A nanobody against a Desulfobacteraceae multidrug transporter

The target is a protein annotated as a multidrug transporter from a Desulfobacteraceae bacterium, and the sequence used may be just one domain of it. The site is a loop rich in polar residues, together with the helices beside it and the tail of the chain. All structures and outcomes here are computed, and none has been checked by experiment.

Target sequence: MEVNKADWKKFRNSLEMWRERYLKRKNNEIRAILGSKDLDETGKFWNIAEFQKTEIKKLRNCLDNYTRSNMTLHMALMKEYGMIDPEDIREFSVEMQKHIERIPFS

Starting nanobody (VHH): QVQLVESGGGLVQAGGSLRLSCVVSGSDLSGNAGGWYRQAPGKQRELVAAITSTGILIYVDSVKGRFTISKDNAKKTVYLQMNSLKPEDTADYFCNLALGYFTGEDVWGQGTQVTVSS

The two are predicted to dock like this:
């Protein structure tokens, strides 16, 4: 349900850092594709395109349409996709942490 | 002026099924995230199931495998199919639409009561 105001504020204030940290890792993966000795230029281009296509969906699911009511769902997705980790989640109330644990992914 | 109207609630015996509908007016479903929440007497409203804007289906552990969320973009309707109902599923069920234009904004329906008798 609706999270307390402190958790909601912390969530909103953390999004930019979480997004930028995640994208830094993803941009490094793109640099690795560009540096591959096993791919020609066509292969590099299309591998990056497919990689970005997948990652855009993950970013949209994590960062679009968040509300105070659904922030636990967004954090559960961020955890599933590796955008946040257990240390990030521990910064939030115990109640919030328990709500995230109740949202399984398969 | 987005409005959500739920229907399909009622009294059902344990093991039974119900299908909830949430009709959206004043907006499309595309680009928005839909969800079903419930509130039992004396408890906080809790997430039941959601559809992200890209179509990913999400369930809380207590309903996974028994409930199915879906949508029909043409009818602007979000559904919750509830099977194998248990007395602990008794609650007011609320539809929610998380809008894509302004982060932090959502719209709620007025709710539909589901009562599961033992």
């Amino acid at each position: 349900m609706e999270v307390n105001k402190a958790d909601w504020k912390k969530f909103r204030n953390s999004l930019e850092m979480w997004r930028e940290r995640y994208l830094k890792r993803k941009n490094n993966e793109i640099r690795a594709i560009l540096g591959s000795k096993d791919l020609d230029e066509t292969g590099k281009f299309w591998n990056i395109a497919e990689f970005q296509k997948t990652e855009i969906k993950k970013l949209r699911n994590c960062l679009d349409n968040y509300t105070r009511s659904n922030m636990t769902l967004h954090m559960a997705l961020m955890k599933e996709y590796g955008m946040i980790d257990p240390e990030d989640i521990r910064e939030f109330s115990v109640e919030m942490q328990k709500h995230i644990e109740r949202i399984p992914f398969s | 002026q987005v409005q959500l109207v739920e229907s399909g609630g009622g009294l059902v015996q344990a093991g039974g099924s119900l299908r909830l509908s949430c009709v959206v007016s004043g907006s499309d479903l595309s680009g928005n995230a839909g969800g079903w929440y419930r509130q039992a007497p004396g408890k906080q409203r809790e997430l039941v199931a959601a559809i992200t804007s890209t179509g990913i289906l999400i369930y809380v552990d207590s309903v996974k495998g028994r409930f199915t969320i879906s949508k029909d973009n043409a009818k602007k309707t979000v559904y919750l199919q509830m099977n194998s109902l248990k007395p602990e599923d008794t609650a007011d069920y609320f539809c929610n639409l998380a809008l894509g234009y302004f982060t932090g904004e959502d719209v709620w329906g007025q709710g539909t009561q589901v009562t599961v008798s033992s």

Numbering runs sequentially along each chain rather than following an antibody scheme. At the start, the binder's CDR2 lies against target R60, N61 and a hydrophobic patch of L73, L77 and F105. CDR1 and CDR3 meet the target loop from N65 to S69, while the framework reaches target S69, L73 and R102. Replacements are always in the binder, and each mutant is compared with the baseline, the best design up to that point.

I58D/G104Q is strongly disfavored by the calculation, which finds no reliable binding mode. I58 in CDR2 had rested on target L73, L77 and F105, whereas G104 in CDR3 only grazed target Y66 and T67. Burying a carboxylate in a hydrophobic patch is a likely cause, although the glutamine may contribute.

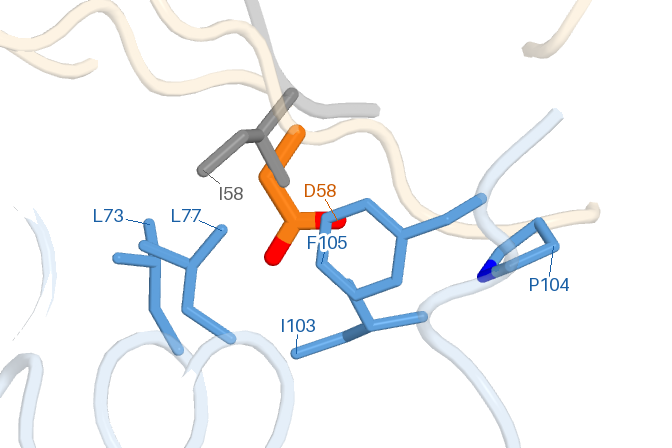
I58D, laid onto the earlier design's pose, near target L73, L77 and F105, with the old side chain gray, the new one orange and target residues blue. The close-ups each come from a single predicted structure, whose polar contacts are dashed; the text follows the consensus of the predictions, so the two can differ.

I58W alone is predicted to impair binding severely. Again the complex cannot be modelled with confidence. Tryptophan is hydrophobic, so the failure suggests that the space against target L73, L77 and F105 also limits size and shape.

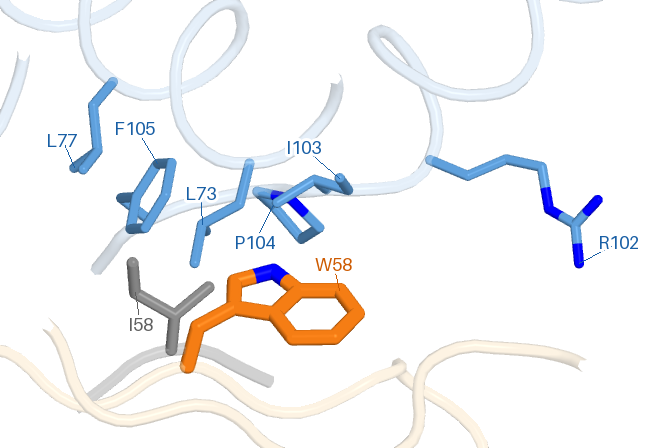
I58W with target L73, L77 and F105 and their neighbors.

F102G, in CDR3, is computed to be favorable and enters the baseline. The phenylalanine had no consistent target contact, and the glycine merely brushes target Y66. Contacts do not explain the gain, though this version of the loop may settle more easily without the ring.

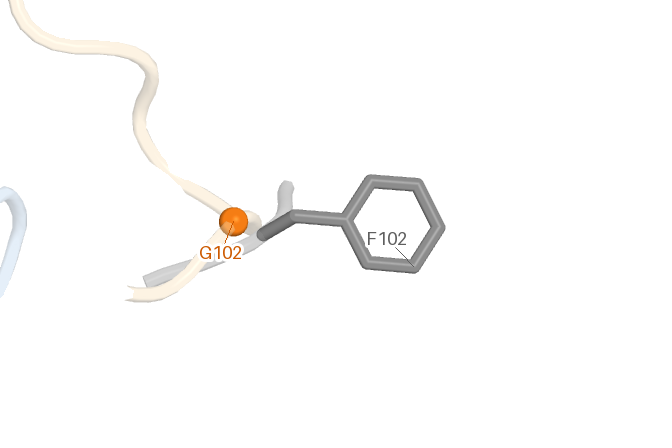
F102G, with no target residue close enough to be drawn.

T54V/L99E is predicted to be highly deleterious, leaving the binder's placement uncertain. T54 in CDR2 had lain against target K57, R60 and N61 and hydrogen-bonded to N61, while L99 in CDR3 scarcely met target N65. Valine keeps threonine's shape but lacks its hydroxyl. That loss or the new charge at 99 could be responsible.

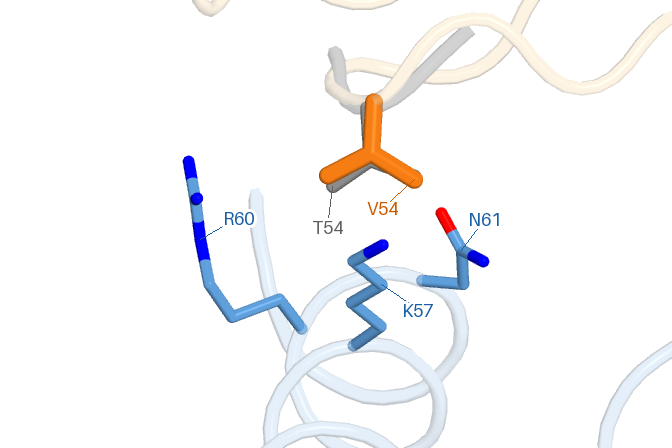
T54V beside target K57, R60 and N61.

S53D/T54Y is predicted to be neutral, and the baseline stands. In CDR2, D53 loses the serine's hydrogen bond to target N65, and the backbone of binder A98 loses its bond to the same residue. Y54 lies against target R60 and N61 and now hydrogen-bonds to R60, while binder I56 moves onto N61. These gains and losses may offset each other.

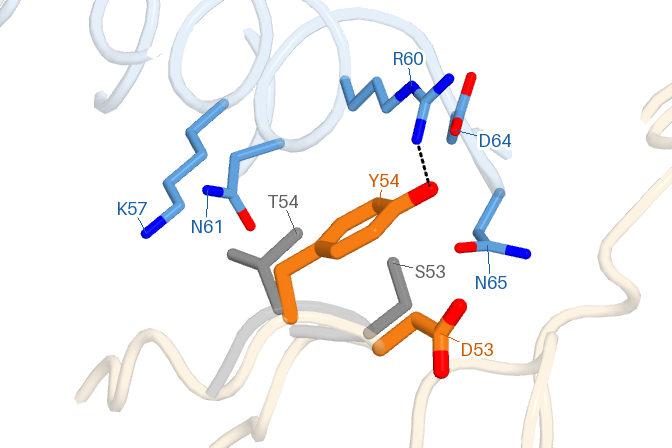
S53D/T54Y with target K57, R60, N61, D64 and N65.

The calculation strongly disfavors D106S, for which no dependable complex emerges. D106 in CDR3 had sat against target T67 and hydrogen-bonded to both T67 and S69. A carboxylate is a good acceptor for such hydroxyl-bearing residues, and the shorter, uncharged serine presumably cannot stand in for it.

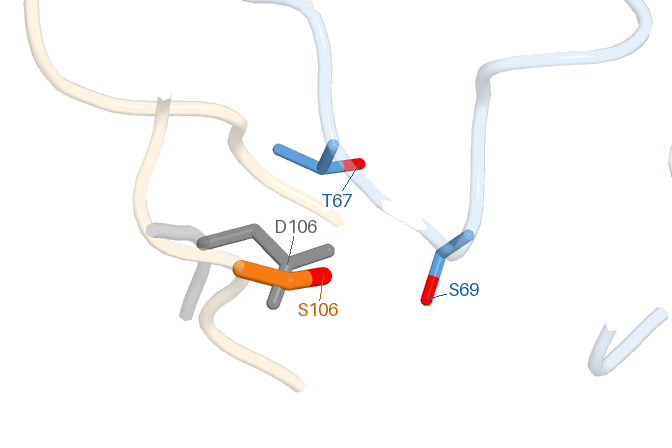
D106S next to target T67 and S69.

I56N/I58L is computed to be very unfavorable. In CDR2, I56 had only slight contact with target K57, N61 and Y81, and N56 adds a hydrogen bond to Y81. L58 meets the same target L73, L77 and F105 as isoleucine did. The contacts give no reason for so large a drop, and either replacement could be at fault.

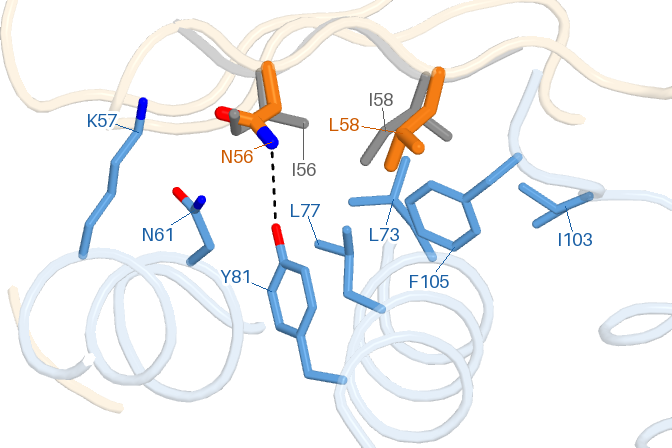
I56N/I58L with target residues including N61, L73, L77, Y81 and F105.

G100Q, in CDR3, is predicted to be harmless but no better, and is not kept. Glycine and glutamine alike only skim target N65, so the added side chain apparently finds no partner.

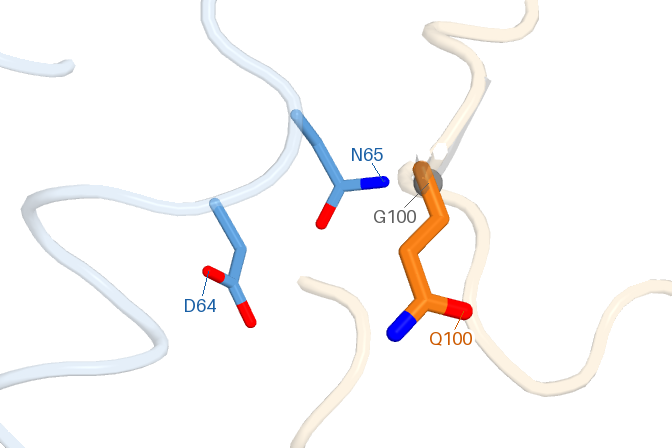
G100Q near target D64 and N65.

T54A is predicted to be harmful. Alanine gives up threonine's hydrogen bond to target N61 and its packing against K57 and R60, retaining only a faint contact with N61. This single replacement shows that the threonine contributes, probably through some mix of hydroxyl and bulk.

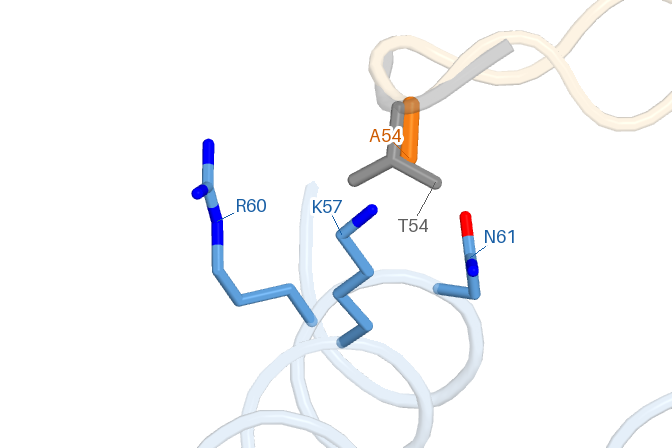
T54A with target K57, R60 and N61.

For T103P the predicted effect is neutral, so threonine stays. T103 in CDR3 had no stable contact, whereas proline leans on target Y66. The backbone of binder G102 gains hydrogen bonds to target D64 and N65, and that of T54 bonds to target N61. However, binder Y37 loses its packing with target S69 and A98 its bond to N65, which may cancel the benefit.

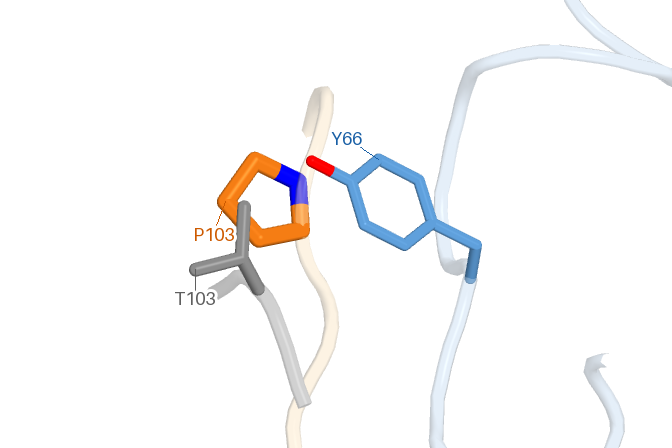
T103P beside target Y66.

T54V/D106E is predicted to impair binding greatly. V54 keeps contact with target R60 but loses K57 and the hydrogen bond to N61. E106 still rests on target T67 and bonds to S69, but no longer bonds to T67. Elsewhere, binder K64 loses its bond to target S106, and a salt bridge gained between binder E46 and target R102 does not rescue the design. Valine at 54 has now appeared in two poor mutants, which makes it a suspect.

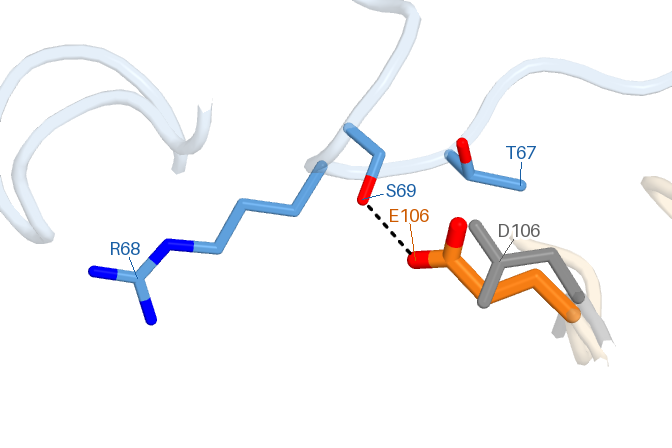
D106E with target T67, R68 and S69.

I56V/T103E is favored by the calculation and becomes the baseline. V56 stays peripheral, in light contact with target N61 and Y81. E103, unlike the threonine, lies against target W8 and Y66, and the backbone of binder G102 now hydrogen-bonds to target D64, N65 and Y66. Binder G31, Y37 and K64 each give up an interaction. Closer seating of CDR3 on the target loop is a plausible source of the gain, although the valine's share is unknown.

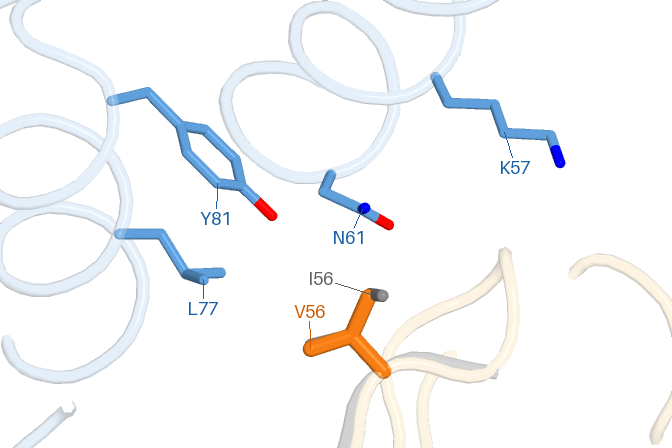
I56V among target K57, N61, L77 and Y81.

Y101R/G104A is predicted to improve binding, and both CDR3 replacements are carried forward. Y101 had hardly reached target D64 and N65, whereas R101 lies against D64 and forms a salt bridge with it. A104 preserves the backbone hydrogen bond that glycine made to target Y66 in the baseline and adds packing against N65. Binder G31 and Y37 recover their interactions and E46 pairs with target R102, while G100 loses a backbone-to-backbone bond with N65. Charge pairing and a close-fitting methyl group could both help.

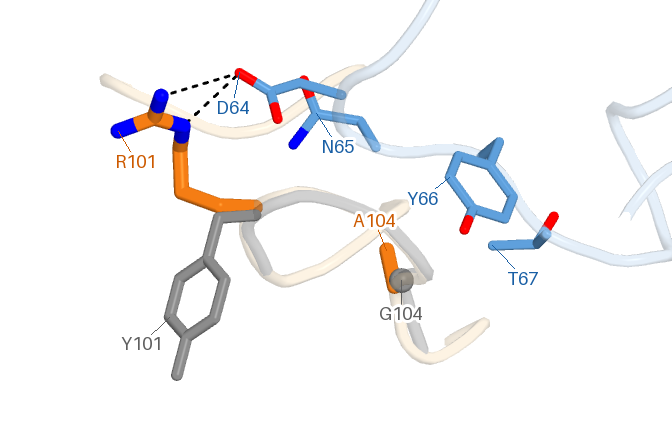
Y101R/G104A along target D64, N65, Y66 and T67.

T54G/A104G is computed to be neutral and is not adopted. G54 loses threonine's packing but hydrogen-bonds to target N61 through its backbone. G104 keeps the bond to target Y66 without alanine's contact with N65. Binder G100 regains its backbone pairing with N65, E46 loses its salt bridge, and I58 shifts from target L77 to F105. Backbone bonding may compensate for the missing side chains, which would explain why glycine at 54 fares better here than alanine did.

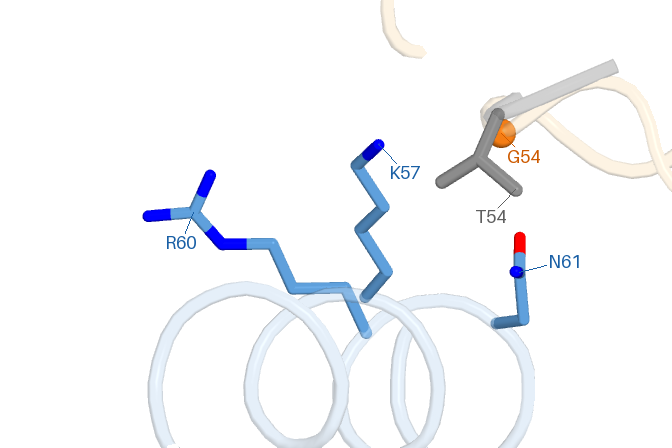
T54G near target K57, R60 and N61.

G102L/A104E is disfavored by the calculation. L102 makes no lasting contact, so glycine's backbone bonds to target D64, N65 and Y66 disappear. E104 reaches target W8, R12 and Y66 and hydrogen-bonds to Y66, but binder E103 loses W8 and Y66, and G100 loses its bond to N65. CDR3 seems to have shifted out of its better register, through either replacement or both.

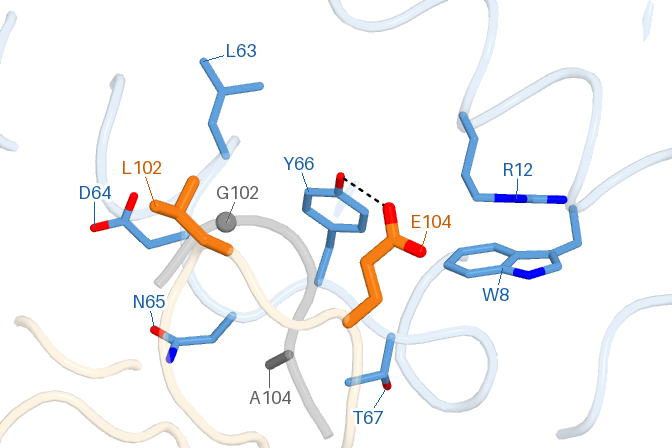
G102L/A104E with target W8, R12 and the stretch from L63 to T67.

T54S/R101Y is predicted to be deleterious. S54 keeps the hydrogen bond to target N61 but loses the packing against K57, R60 and N61. Y101 still contacts target D64 but cannot form a salt bridge, and the bridge from binder E46 to target R102 also goes. The result is consistent with a role for arginine's charge or threonine's methyl group, without separating them.

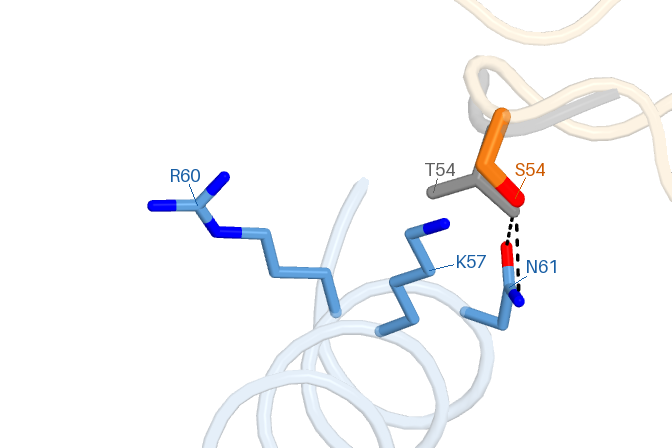
T54S beside target K57, R60 and N61.

G102F/D106E has a neutral predicted effect, leaving the baseline unchanged. F102 makes the same backbone bonds to target D64, N65 and Y66 as glycine. E106 holds target S69 and rests on T67 without bonding to it. Glycine was helpful earlier, but in this remodelled CDR3 the backbone's placement appears to matter more than the side chain at 102.

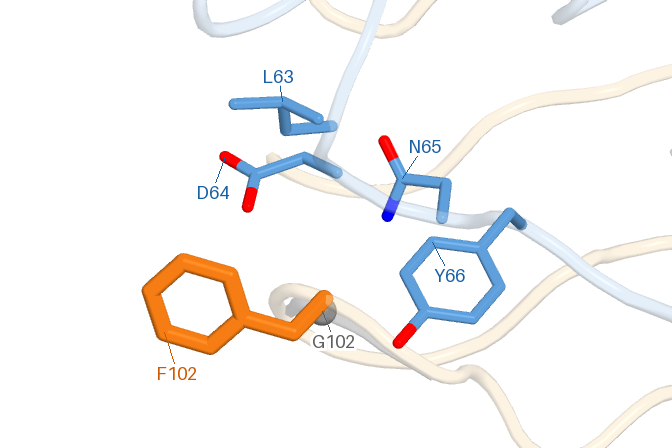
G102F with target L63, D64, N65 and Y66.

A50R/A104I is computed to be highly unfavorable, and the binder finds no credible position. A50 in CDR2 had just grazed target L73, and A104 had fitted against target N65 while bonding to Y66. A long, charged arginine beside the hydrophobic patch could be disruptive, as could a branched isoleucine close to the target loop.

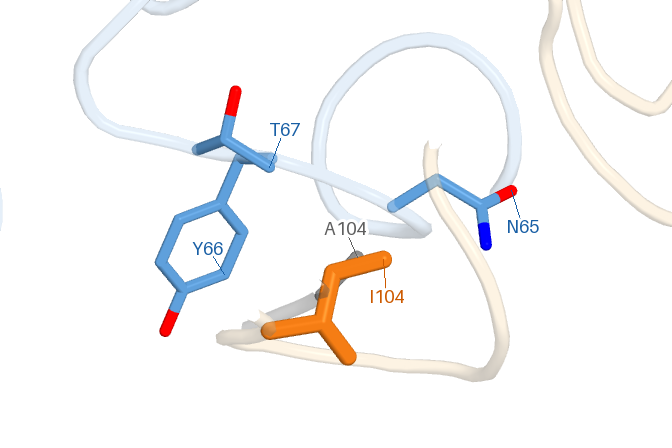
A104I against target N65, Y66 and T67.

D106E alone is predicted to be neutral, and aspartate is retained. Glutamate keeps the packing with target T67 and the hydrogen bond to S69, dropping the bond to T67, while binder G100 gains a backbone pairing with target N65. Compared with serine, this suggests that the carboxylate matters more than its exact reach. It also points to valine as the main problem in T54V/D106E, although that mutant had a different baseline.

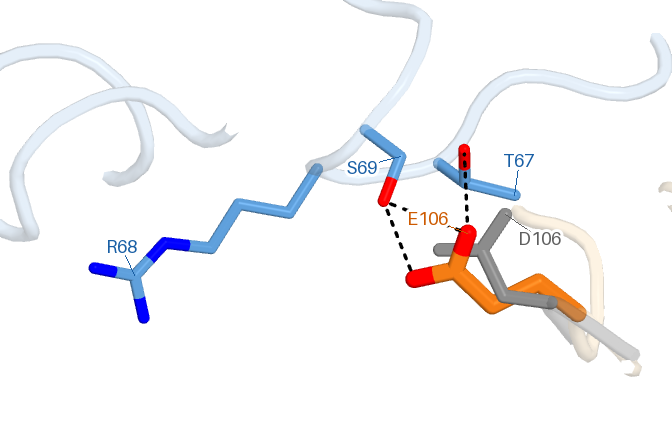
D106E near target T67, R68 and S69.

The best design overall carries I56V/Y101R/F102G/T103E/G104A. The calculation favors it far above the starting nanobody and models its interface with confidence.

Final sequence: QVQLVESGGGLVQAGGSLRLSCVVSGSDLSGNAGGWYRQAPGKQRELVAAITSTGVLIYVDSVKGRFTISKDNAKKTVYLQMNSLKPEDTADYFCNLALGRGEAEDVWGQGTQVTVSS

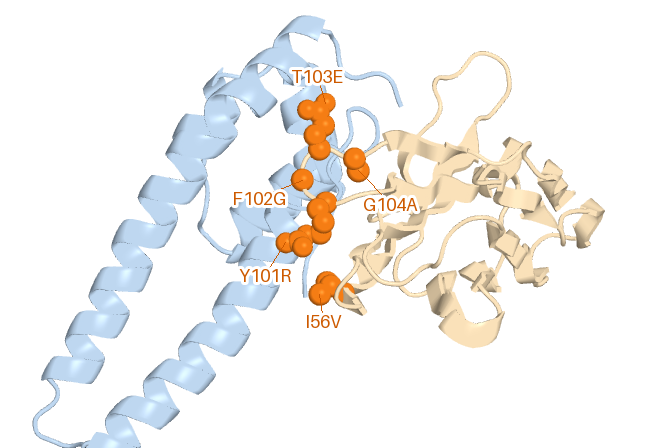
The whole final complex, with the target pale blue, the binder pale orange and the side chains that differ from the start as orange spheres.

Against this target, the predictions favor a CDR3 whose backbone hydrogen-bonds along target D64, N65 and Y66. The best combination has arginine at binder 101 to pair with D64, glutamate at 103 against W8 and Y66, and a small residue at 104, though each arrived alongside another replacement. Position 102 accepts glycine or phenylalanine once that backbone pairing is established. Position 106 needs a carboxylate, from aspartate or glutamate, facing target T67 and S69.

In CDR2, the predictions favor isoleucine at 58 on the target's hydrophobic patch and threonine at 54 against target N61. Tyrosine and glycine at 54 are tolerated in paired replacements, and both keep a hydrogen bond to that helix. The framework contacts with target S69, L73 and R102 persist in the best design, although their importance is untested. The clearest things to avoid are tryptophan at 58, serine at 106 and alanine, or probably valine, at 54. Aspartate or leucine at 58, asparagine at 56, glutamate at 99, arginine at 50, leucine at 102 and larger residues at 104 also call for caution, since each appears only in a pair computed to be unfavorable.